The target is a DUF771 domain-containing protein.

Target sequence: MARGDFFLDKKEICNKLCISPEFFDLHFKKDPRLRVIEVKRKRKSWWETEKAKSVLTEIMYELSE

Starting antibody Fv, with heavy and light chains each numbered sequentially: VH: QVQLVQSGAEVKKPGASVKVSCKASGYTFTNFTINWVRQATGQGLEWMGWILLRIGLTGYAQKFQGRVTMTRNTSISTAYMELSSLRSEDTAVYYCARVKYVRNYIKEIYWGQGTTVTVSS VL: QSVLTQPPSVSAAPGQKVTISCSGSSSNIGAEAVSWYQQLPGTAPKLLIYDNSKRPSGIPDRFSGSKSGTSATLGITGLQTGDEADYYCGTLDESLNYDTVFGGGTKLTVL

The two are predicted to dock like this:
């Protein structure tokens, strides 16, 4: 089972988007569309892979406008 | 210029469904999220949900979960909101809105003109 | 009722100043950015203030916003008869899985 098949964590999102953790925190972390699909356990967060791809892509296009 | 033009007024009986359309122009349709908000006569605004237009992913307000369906047809730049099992308290003006988020806030929003839906027997 | 509490109405004379309050909780105003909307009779709402205190292009600086703790305030100076409208605060609510929530609205009358 490959990492990220079902859920992505912050590190995997940053790797897939080619962005720093600081860039993620500034532009993605607090977006309500991403926060709605966030799964928290203790001090760690995950996002379901297929929904995360859609939301992250939307945010990236909005940033380019 | 950004413009959202909604379908015309509807009169429905309890138990029926209504589907409101929202045709966008003046921008790249799939680059933004469409939100739906309603307002009963003399009442406040009530958020219903959003749709990501590129792939049709939706997030519905808890109150409407199970009764609302948001879809789109990207070839004609049109978003749709369908509300089923209508009751008299669903009588309201329904708005579509194009929303631009930055971080955790709305920076920009364009509204459609509104669609009046009346539910009566 | 509405998650955010606003006075039902306020009034003031032309040229005067008015404030409209919006009271919430730690899960909404206390944690999230506040927006304000103006709704003129028979029209769709218009974004007036975003990110607590910022104005979109085209909104005059006589409109101002602020927040403190779990409350937000819209200020309007130099009142004009064209300012008669309903005003709504809005934000996200973390306890509702980040649903957008609005205040019940405040009717401004310019006498």

All structures and binding outcomes here are computed rather than measured.

## Heavy 55

Mutant: heavy I55->S; predicted classification: strongly affinity-enhancing. In CDR-H2, isoleucine rests against target S54, whereas serine hydrogen-bonds to it. A small polar side chain seems to suit this polar spot on the target helix. Light N97 also gains contact with target V36, although heavy F32 loses a backbone hydrogen bond to target E58. This mutant becomes the parent.

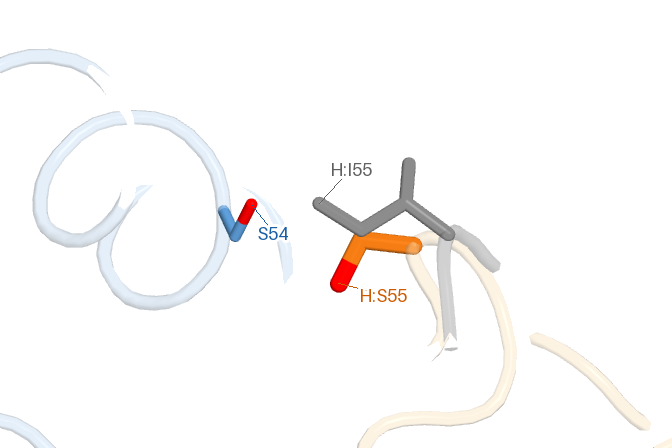
Heavy I55->S beside target S54, with the old side chain gray, the new one orange and the target blue. Dashes in these pictures mark polar contacts in a single prediction; only those that persist from model to model count as bonds in the text.

## Heavy 101 and light 97

As for heavy Y101->D + light N97->M, the binder is predicted to bind worse. The CDR-H3 tyrosine lies against target P32 and R33. Aspartate forms a salt bridge with target R33, but gives up that packing and approaches the like charges of target D31 and E62. In CDR-L3, methionine largely loses contact with target V36. Either mutation could be responsible, and neither is kept.

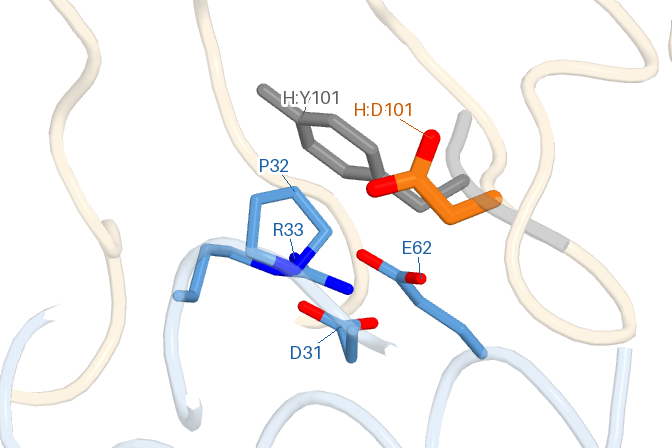
Heavy Y101->D with target D31, P32, R33 and E62.

## Heavy 103

Heavy R103->G is expected to leave affinity intact. The CDR-H3 arginine contacts target L26 and shares a backbone hydrogen bond with target D31, while glycine only grazes this surface. These contacts appear dispensable, as does the bond from heavy S55 to target S54, which also disappears. The parent stays.

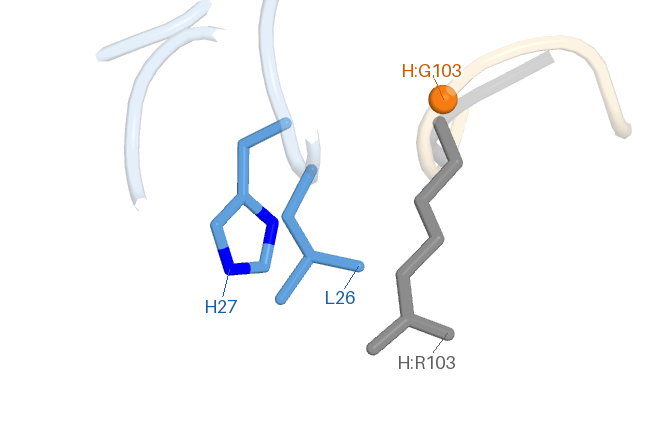
Heavy R103->G with target L26 and H27.

## Heavy 52 and 103

Mutant: heavy L52->N + heavy R103->G; predicted classification: affinity-reducing. The CDR-H2 leucine sits against target S54, V55 and E58. Asparagine hydrogen-bonds to target E58 and the S54 backbone, but leaves the valine. Since the glycine alone is neutral, heavy L52->N is the likely cause: polar bonds apparently cannot replace this hydrophobic fit. The pair is dropped.

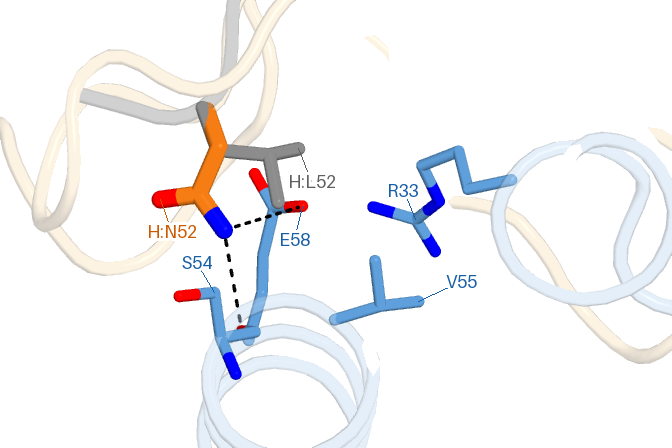
Heavy L52->N with target R33, S54, V55 and E58.

## Heavy 30 and 31

With heavy T30->S + heavy N31->S, modelled binding ends up about as strong as before. In CDR-H1, the threonine has little contact to lose, while replacing the asparagine removes packing with target Y61 and a hydrogen bond to target E65. Heavy T33 loses its bonds to target E58, but heavy R54 gains a salt bridge there, perhaps compensating. The parent is unchanged.

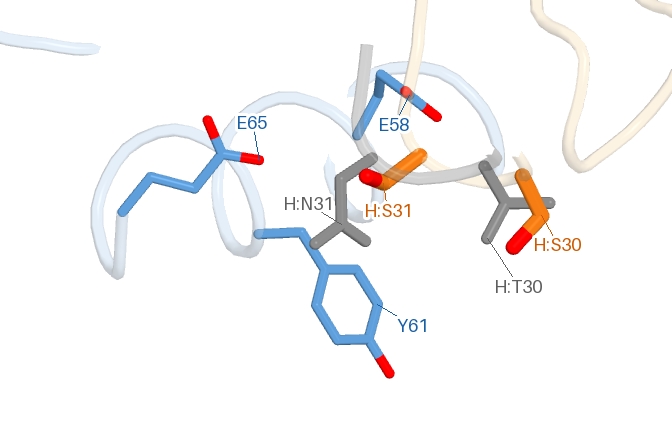
Heavy T30->S + heavy N31->S with target E58, Y61 and E65.

## Light 94

Light E94->W is expected to preserve affinity. Neither side chain holds a lasting contact with the target from this CDR-L3 position, which probably explains why so large a chemical change is tolerated. It is not carried forward.

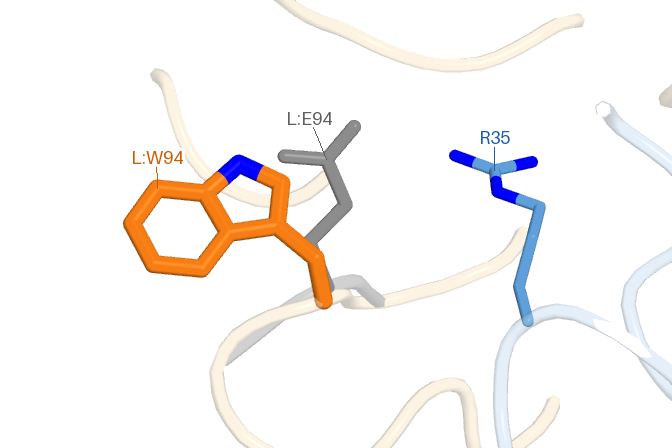
Light E94->W with target R35.

## Heavy 33 and light 92

Mutant: heavy T33->P + light L92->W; predicted classification: strongly affinity-reducing. The CDR-H1 threonine hydrogen-bonds to target R33 and E58. Proline, lacking both a hydroxyl and a backbone NH, makes none of these bonds. In CDR-L3, tryptophan keeps leucine's contact with target P32, but heavy Y101 loses its own. Lost bonds and added bulk may both contribute, and the parent stands.

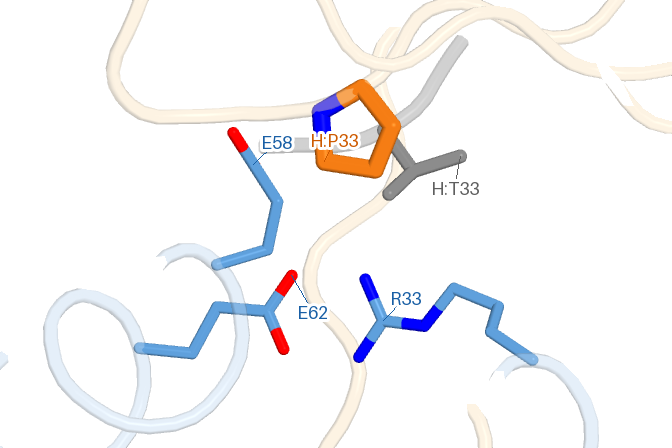
Heavy T33->P with target R33, E58 and E62.

## Heavy 31 and 55

As for heavy N31->Q + heavy S55->Y, predicted binding ends up weaker. Glutamine retains the hydrogen bond to target E65 but loses contact with target Y61. Tyrosine replaces serine's hydrogen bond with packing against target S54 and T57. A preference for a small residue at heavy 55 would fit, although the two effects are not separated. Neither mutation is kept.

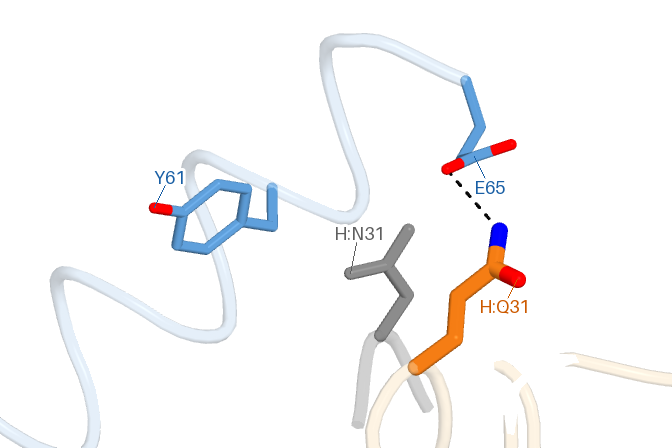
Heavy N31->Q with target Y61 and E65.

## Light 32

Light E32->W is expected to lower affinity for the target. The CDR-L1 glutamate forms a salt bridge with target R35, while tryptophan instead leans on target K30. That contact seems a poor substitute for the charge pair, and the parent keeps its glutamate.

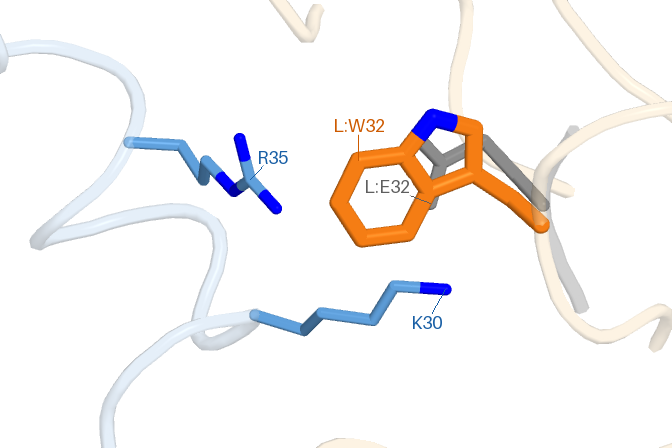
Light E32->W with target K30 and R35.

## Heavy 50 and light 32

Mutant: heavy W50->S + light E32->D; predicted classification: strongly affinity-reducing. The CDR-H2 tryptophan covers target R33 and V36, whereas serine makes no stable contact. Heavy T33 also loses its bonds to target E58. Aspartate preserves the salt bridge to target R35, so the missing ring is the likelier cause, though it is not tested alone. Both mutations are dropped.

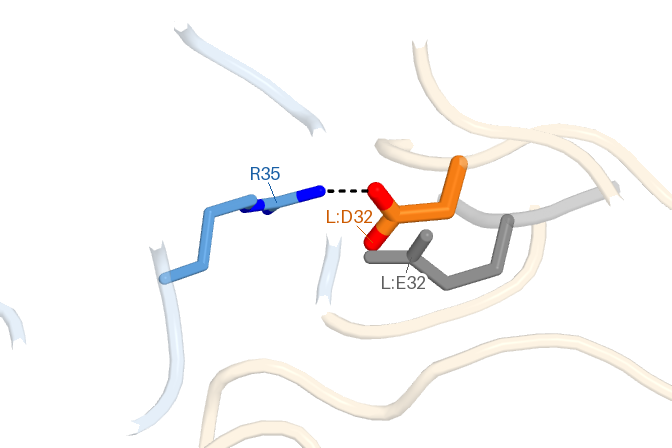
Light E32->D with target R35.

## Heavy 54 and 103

With heavy R54->E + heavy R103->V, the binder is computed to bind worse. In CDR-H2, arginine lies against target Y61. Glutamate loses that contact and may be unwelcome near this acidic helix. Valine still reaches target L26 but lacks the backbone bond to target D31. Glycine loses that bond without apparent cost, which points tentatively to heavy R54->E. The parent stays.

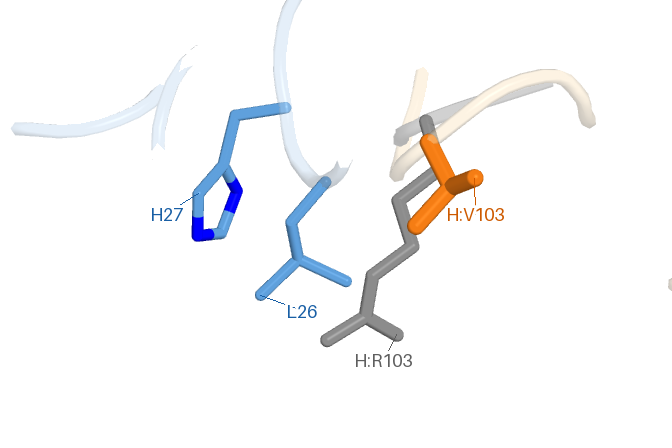
Heavy R103->V with target L26 and H27.

## Heavy 31 and light 92

Heavy N31->D + light L92->T is expected to reduce affinity. Aspartate puts a negative charge beside target E65, where asparagine makes a hydrogen bond. The smaller threonine scarcely reaches target P32, and heavy Y101 also loses contact with that proline. Repulsion and poorer packing are both plausible causes, and the pair is set aside.

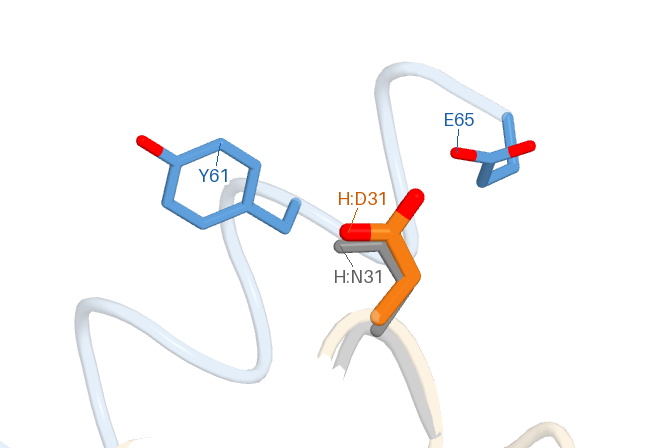
Heavy N31->D with target Y61 and E65.

## Heavy 103 again

Mutant: heavy R103->M; predicted classification: affinity-neutral. Methionine maintains both the contact with target L26 and the backbone bond to target D31, suggesting that a positive charge is unnecessary here. The parent is retained.

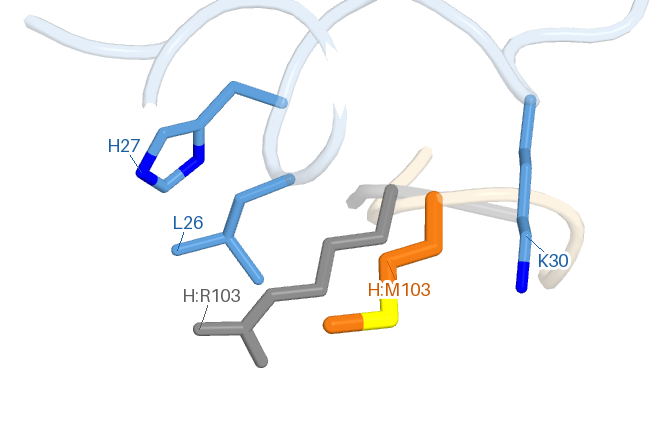
Heavy R103->M with target L26, H27 and K30.

## Heavy 99 and light 92

As for heavy V99->K + light L92->F, the binder is predicted to bind about as well as before. The CDR-H3 valine only brushes target E62, and lysine finds no steady partner. Phenylalanine takes over leucine's hydrophobic contact with target P32, leaving the interface much the same. Neither is adopted.

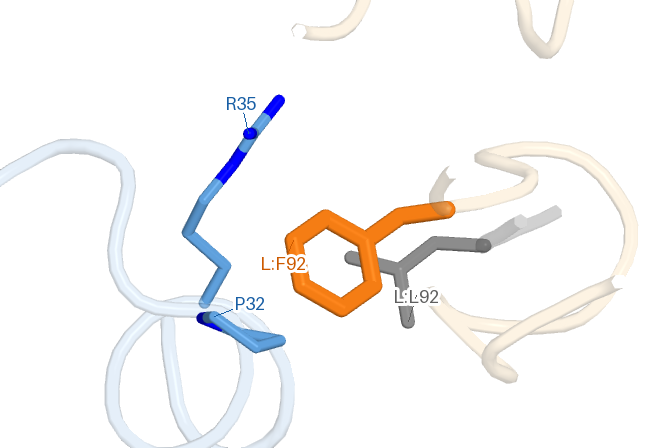
Light L92->F with target P32 and R35.

## Heavy 57 and 102

Heavy L57->M + heavy V102->F is expected to raise affinity. In CDR-H2, the flexible methionine keeps leucine's contacts with target K51 and S54 and adds target V55. In CDR-H3, phenylalanine reaches target H27, where valine has no consistent contact. Heavy S55 now touches target S54 without a hydrogen bond. Broader packing from either or both mutations may explain the gain, and this mutant becomes the parent.

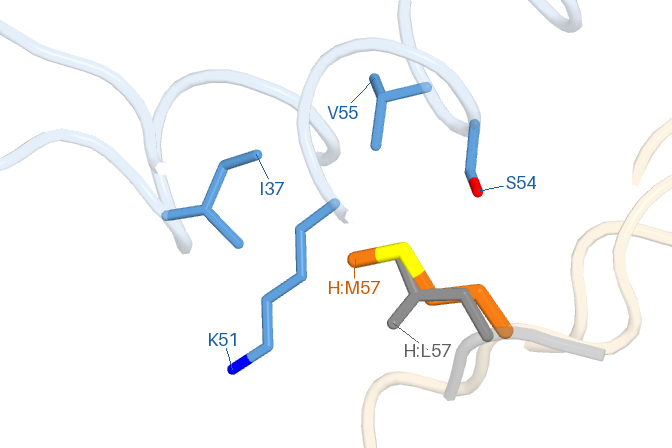
Heavy L57->M with target I37, K51, S54 and V55.

## Heavy 53 and 103

Mutant: heavy L53->T + heavy R103->K; predicted classification: affinity-enhancing. The CDR-H2 leucine hardly meets target E58, but with threonine in place, the backbones of heavy T53 and R54 both hydrogen-bond to it. Lysine largely gives up arginine's contacts with target L26 and D31, while heavy F102 shifts from target H27 to L26. The new bonds, the repacking or both may account for the gain. Both mutations are kept.

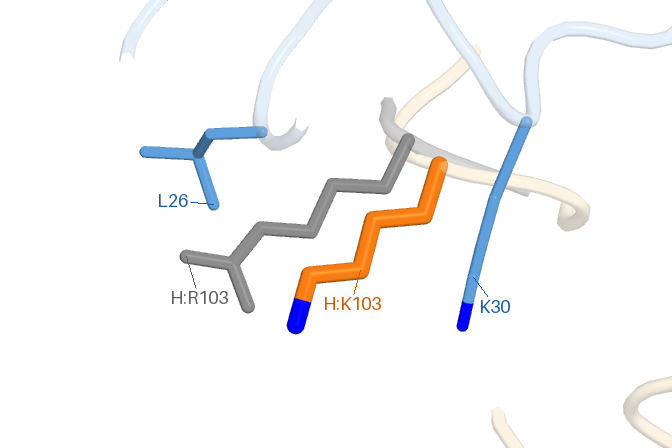
Heavy R103->K with target L26 and K30.

## What the predictions favor

The best design overall carries heavy L53->T + I55->S + L57->M + V102->F + R103->K, with the light chain unchanged. Its interface is confidently modelled, and it is predicted to bind far better than the start.

Its sequence: VH: QVQLVQSGAEVKKPGASVKVSCKASGYTFTNFTINWVRQATGQGLEWMGWILTRSGMTGYAQKFQGRVTMTRNTSISTAYMELSSLRSEDTAVYYCARVKYFKNYIKEIYWGQGTTVTVSS VL: QSVLTQPPSVSAAPGQKVTISCSGSSSNIGAEAVSWYQQLPGTAPKLLIYDNSKRPSGIPDRFSGSKSGTSATLGITGLQTGDEADYYCGTLDESLNYDTVFGGGTKLTVL

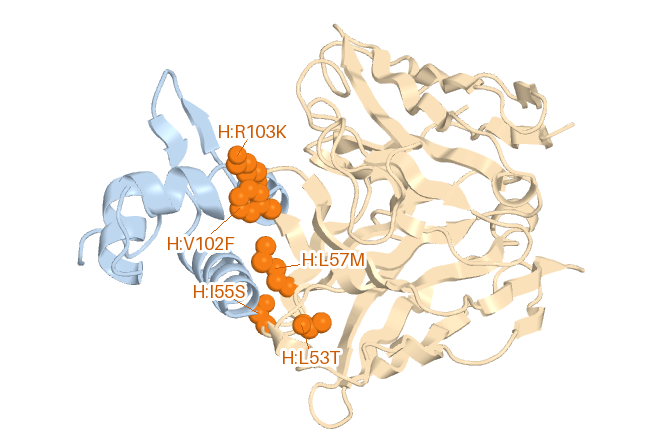
The whole final complex, with the target pale blue, the binder pale orange and side chains that differ from the start as orange spheres.

The predictions favor aromatic and hydrophobic cover over target P32, R33, V36 and V55, supplied by heavy W50, L52, M57 and Y101 and by leucine or phenylalanine at light 92. Heavy F102 extends this cover to target L26, although its benefit is seen only alongside heavy M57.

Around this core, they favor a small polar residue at heavy 55 and an acid at light 32 facing target R35, the two preferences supported by single mutations. The acidic helix bearing target E58 and E62, with E65 just beyond, appears to want hydrogen-bond donors: heavy N31, heavy T33 and the CDR-H2 backbone. Heavy 103 and light 94 tolerate quite different side chains.

Changes to avoid are asparagine at heavy 52 and loss of the acid at light 32. On the less certain evidence of paired mutations, the predictions also disfavor acids at heavy 31, 54 and 101, proline at heavy 33, a bulky ring at heavy 55 and loss of the large ring at heavy 50.